A leucine on a helix of the carbonic anhydrase from Chamaesiphon lies under a cluster of hydrophobic side chains in the starting nanobody. Charged residues and a tyrosine follow it along that helix, and a neighboring stretch of the target offers backbone groups for hydrogen bonding. No binder here has been made or tested; structures and outcomes alike are computed.

Target sequence: MRDSCQCSECDSSQPKLRQHLASLQIDRRQFLRHLVGVGVLTTASTIAPAAARAEKKLPKALVLSCIDYRILEAERYFLSLQNLGGQYDFTALAGASLALSGMPHQYDADAFWDQLDISYRLHQIKKVLILDHQDCAVYKYKIDPSLADNPELELKTHTEYLSRAYWAIRDRYPDLNIELYFVNLNTEVKQISPLAKT

Starting nanobody: EVQLVESGGGLVQAGGSLRLFCAASGFTVSDYNMAWLRQAPGKRREWVALITFDGLIIYADSVKDRFTISRDNAKNTVSLQMNSLKPEDTAIYFCARRGLGGRSLWGQGTQVTVSS

Numbering is sequential along each chain, with no antibody scheme. The leucine is target Leu153. The binder's CDR2 and nearby framework cover its helix, while CDR1 and CDR3 meet the target stretch from Tyr141 to Ser146. Each design makes one substitution in the working design, the best so far.

The first design changes leucine 50 to tryptophan in CDR2, where the leucine rests against target Leu153. If this substitution is introduced, binding is predicted to weaken greatly. No reliable pose emerges, so new contacts cannot be read, but the indole is plausibly too large for the space. Leu50 stays.

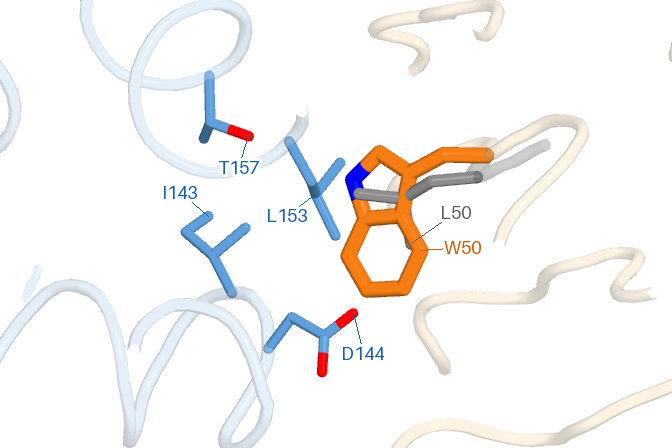
Leucine 50 to tryptophan near target Ile143, Asp144, Leu153 and Thr157, with the old side chain gray, the new one orange and target residues blue. In every panel, a dashed line is a polar contact in that particular model; only those that persist from model to model count as bonds in the text.

In CDR3, leucine 100 to asparagine replaces a residue whose backbone hydrogen-bonds to that of target Tyr141. By the model's reckoning, this variant is a stronger binder than the working design. Asn100 keeps that bond and adds both a backbone bond and a side-chain hydrogen bond to target Lys142. A small amide probably suits this polar edge better than a leucine that found nothing to pack against. The substitution is carried forward.

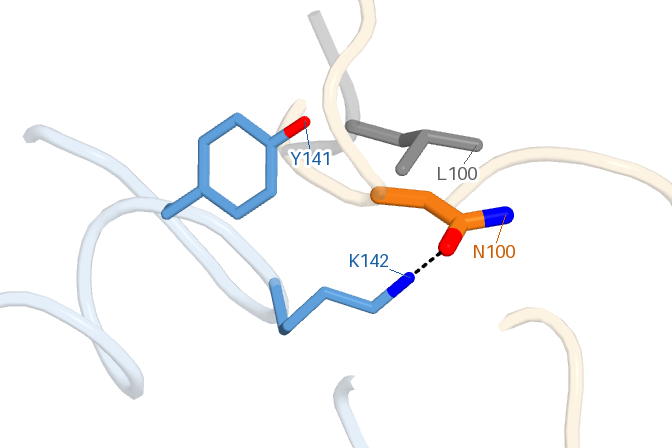
Leucine 100 to asparagine beside target Tyr141 and Lys142.

Next door, glycine 99 to phenylalanine alters a residue that now only grazes the target from Tyr141 to Pro145. With this substitution, the binder is expected to grip the target much worse. Phe99 merely brushes Tyr141, and binder Asn100 loses its hydrogen bonds to Tyr141 and Lys142. A side chain here seems to keep the loop from lying close to the target. Gly99 stays.

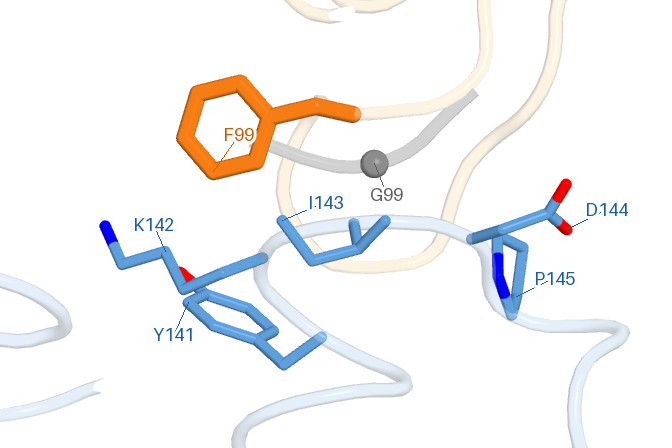
Glycine 99 to phenylalanine with target Tyr141, Lys142, Ile143, Asp144 and Pro145.

Isoleucine 58 to serine changes a CDR2 residue lying across target Leu153, Lys156, Thr157 and Glu160. The computed result is a large setback, with no trustworthy pose. Serine presumably cannot replace the hydrocarbon surface that covers the leucine and the nonpolar parts of its polar neighbors. Ile58 stays.

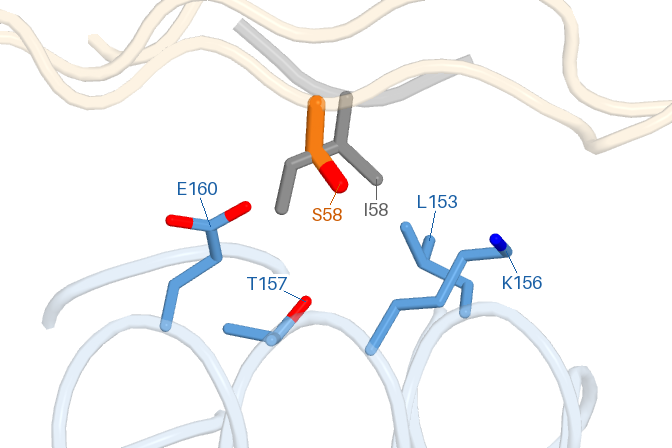
Isoleucine 58 to serine against target Leu153, Lys156, Thr157 and Glu160.

Asparagine 33 to serine falls in CDR1, where the asparagine hydrogen-bonds to the backbone of target Lys142 and Ile143 and leans on Ile143. Against the working design, predicted binding is stronger. Ser33 retains only the bond to the Ile143 backbone, but binder Phe53 now reaches Lys142. The shorter side chain may let the neighboring loop settle closer. Ser33 joins Asn100 in the working design.

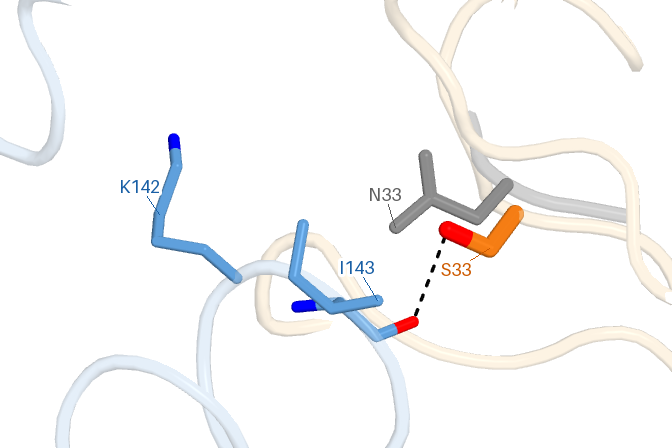
Asparagine 33 to serine beside target Lys142 and Ile143.

Glycine 101 to phenylalanine changes a CDR3 residue that makes a backbone hydrogen bond with target Tyr141. If the ring is introduced, modelled binding weakens. The bond survives and Phe101 adds packing against Tyr141 and Lys142, so the contacts do not explain the loss. The loop may need a backbone shape that comes more easily to glycine. Gly101 stays.

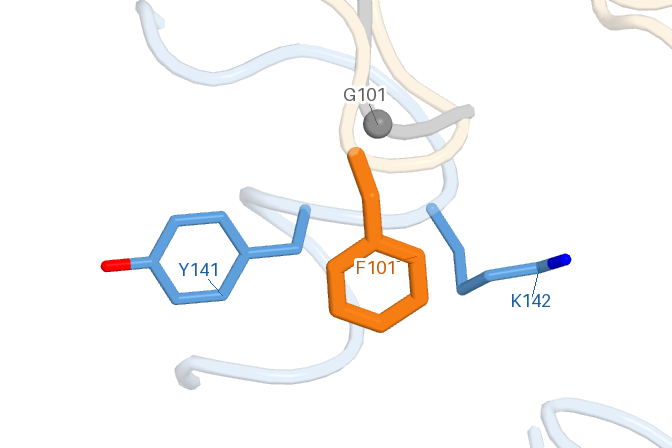
Glycine 101 to phenylalanine beside target Tyr141 and Lys142.

In CDR2, leucine 56 to tyrosine replaces a side chain resting on target Glu160 and Tyr161. The model reckons this variant a weaker binder than the working design. Tyr56 keeps Glu160 but trades Tyr161 for packing and a hydrogen bond with Arg164. Binder Thr52 gains a hydrogen bond to Tyr161, while binder Ile58 loses touch with Leu153. The long ring may shift CDR2 at the expense of that hydrophobic contact. The substitution is dropped.

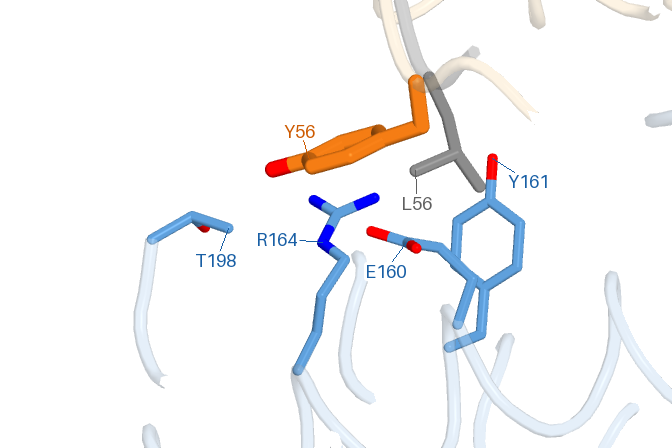
Leucine 56 to tyrosine with target Glu160, Tyr161, Arg164 and Thr198.

Isoleucine 58 to histidine returns to the residue spanning target Leu153, Lys156, Thr157 and Glu160. With histidine, the binder's predicted grip is far worse. His58 touches the same residues except Thr157, and binder Trp47 loses its packing on target Glu152. A flat, polar ring probably fits this surface less snugly than a branched aliphatic group, so bulk alone appears insufficient. Ile58 stays.

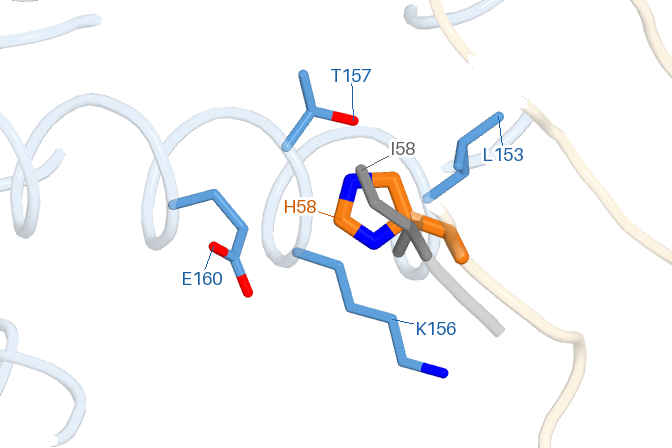
Isoleucine 58 to histidine against target Leu153, Lys156, Thr157 and Glu160.

Aspartate 54 to tryptophan changes a CDR2 residue that forms a salt bridge with target Arg164 and both touches and hydrogen-bonds to Tyr161. By the computation, this is likely a major setback. The model finds no convincing pose. Tryptophan removes the charge that pairs with the arginine and adds considerable bulk, and either could be responsible. Asp54 stays.

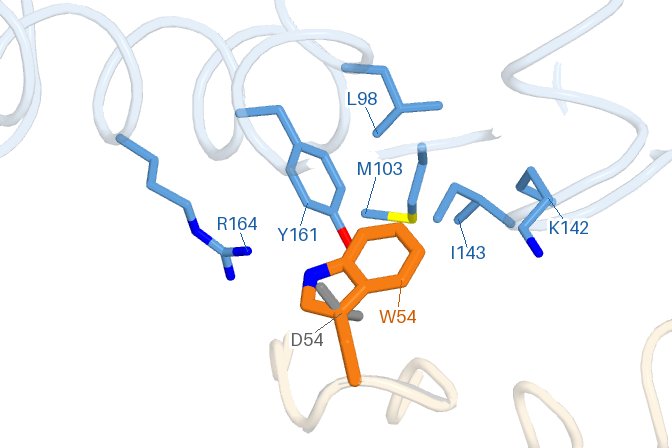
Aspartate 54 to tryptophan, with the variant laid onto the earlier design's pose, among target Leu98, Met103, Lys142, Ile143, Tyr161 and Arg164.

Arginine 98 to glycine removes a CDR3 side chain that lies against target Asp144, forms a salt bridge with it and hydrogen-bonds to Ser146. Compared with the working design, the variant is computed to bind more weakly. Gly98 only skims Ile143, Asp144 and Pro145, and binder Asp54 no longer packs against Tyr161. Losing the arginine's charge and reach is the likely cause. Arg98 stays.

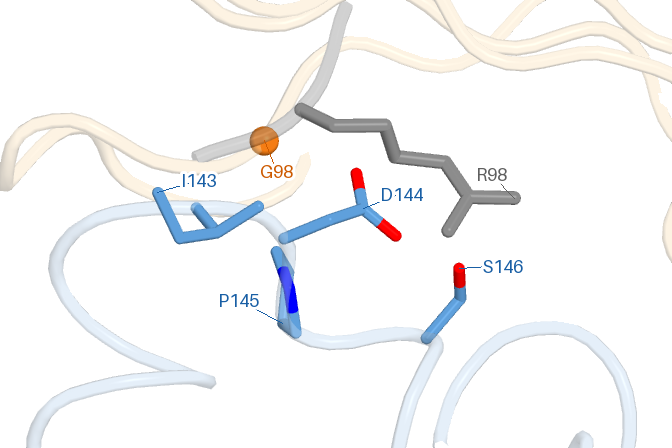
Arginine 98 to glycine with target Ile143, Asp144, Pro145 and Ser146.

Leucine 56 to isoleucine rearranges the side chain that sits on target Glu160 and Tyr161. If this substitution is made, binding is predicted to improve. Ile56 keeps both contacts, and binder Thr52 gains a hydrogen bond to Tyr161. That bond also appears with Tyr56, so it is not enough by itself; isoleucine seems to allow it while preserving the packing of binder Ile58 on Leu153. Ile56 enters the working design.

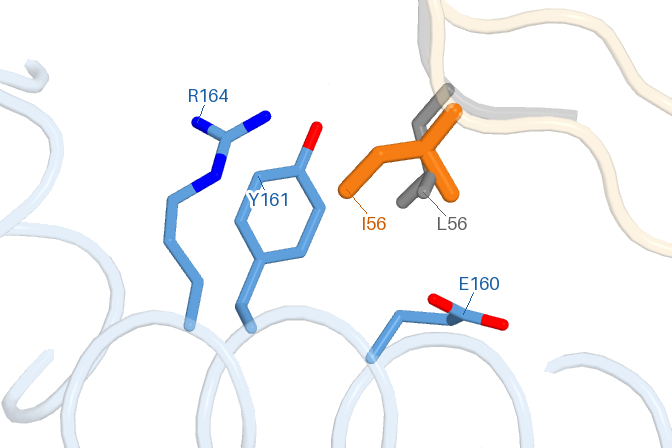
Leucine 56 to isoleucine with target Glu160, Tyr161 and Arg164.

Isoleucine 58 to glutamate puts a charge in place of the side chain covering target Leu153, Lys156, Thr157 and Glu160. By the model's reckoning, this variant is a far weaker binder, and it has no dependable pose. Lys156 might offer a partner, but the carboxylate would also sit near Glu160 and against Leu153. As with serine and histidine, the loss of aliphatic packing probably matters. Ile58 stays.

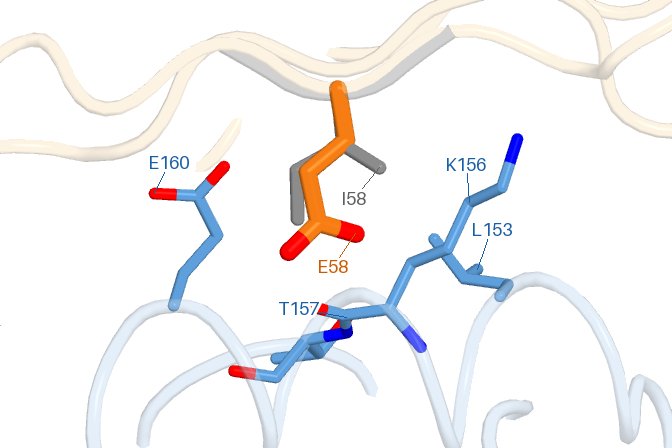
Isoleucine 58 to glutamate, with the variant laid onto the earlier design's pose, against target Leu153, Lys156, Thr157 and Glu160.

Glycine 99 to aspartate revisits the CDR3 residue that lightly touches the target from Tyr141 to Pro145. With aspartate, the binder is expected to hold the target less well. Asp99 only grazes Pro145. Binder Asn100 gains packing on Tyr141 but loses its backbone bonds to Tyr141 and Lys142, and binder Phe53 parts from Lys142. Phenylalanine at 99 breaks the same backbone bonds, which suggests that having a side chain at all is the problem. Gly99 stays.

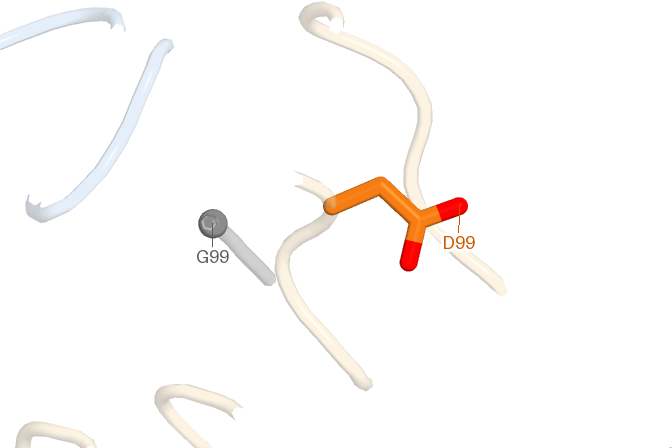
Glycine 99 to aspartate, with the old binder laid onto the new pose and no target residue close enough to be drawn.

Leucine 50 to threonine shortens a CDR2 side chain in contact with target Leu153. In the model, this is likely a wash. Thr50 hardly reaches Leu153, so that contact appears to contribute little. Taken with the tryptophan result, the position seems to tolerate shrinking but not a large increase in size. The working design keeps Leu50.

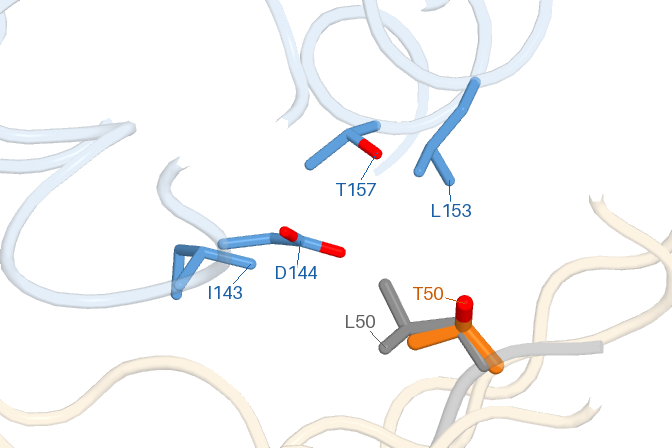
Leucine 50 to threonine near target Ile143, Asp144, Leu153 and Thr157.

Phenylalanine 53 to threonine removes a CDR2 ring that rests on target Met103 and Lys142. Against the working design, predicted binding is about equivalent. Thr53 makes no lasting contact, while binder Thr52 picks up packing on Ile143. The new contact may compensate, or the ring may have added little. Phe53 is kept.

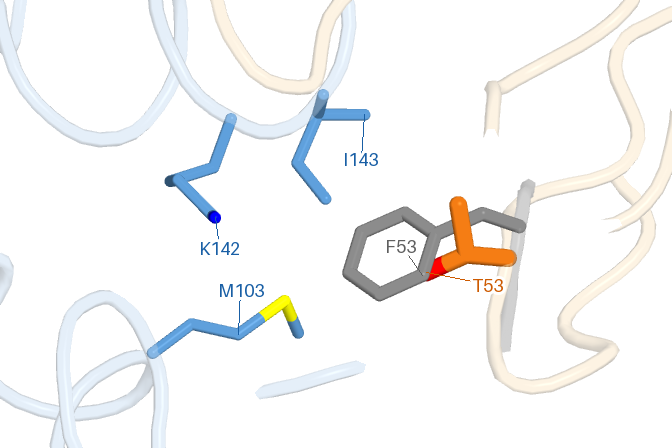
Phenylalanine 53 to threonine with target Met103, Lys142 and Ile143.

The best design overall combines asparagine 33 to serine, leucine 56 to isoleucine and leucine 100 to asparagine. It is predicted to bind far better than the start, and its interface is modelled with confidence.

Final nanobody: EVQLVESGGGLVQAGGSLRLFCAASGFTVSDYSMAWLRQAPGKRREWVALITFDGIIIYADSVKDRFTISRDNAKNTVSLQMNSLKPEDTAIYFCARRGNGGRSLWGQGTQVTVSS

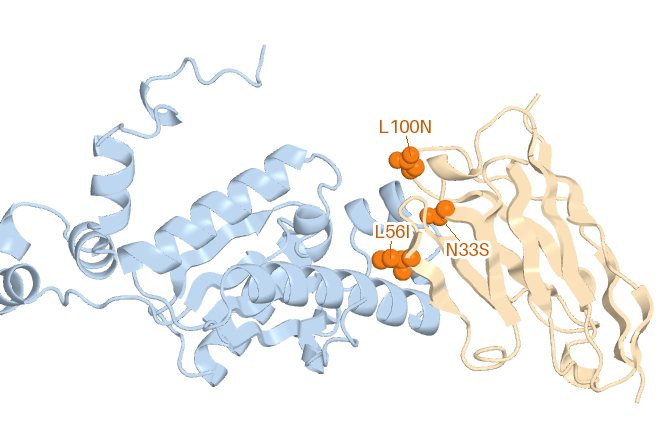
The whole final complex, with the target pale blue, the binder pale orange and the side chains that differ from the start shown as orange spheres.

Along the target helix, the predictions favor compact, branched aliphatic side chains: isoleucine at binder position 58 over Leu153, Lys156, Thr157 and Glu160, and isoleucine at 56 over Glu160 and Tyr161. They also favor keeping the charge pairs, binder Asp54 with target Arg164 and binder Arg98 with target Asp144. Binder Trp47, Tyr59 and Asp61 contact the helix too, but their importance is untested.

Along target Tyr141 to Ile143, the predictions favor small residues and backbone hydrogen bonding, with serine at binder position 33, asparagine at 100 and glycine at both 99 and 101. Positions 50 and 53 each accept threonine with little computed change. The substitutions to avoid are polar or charged residues at 58, side chains at 99, and aromatic rings at 50, 54, 56 or 101.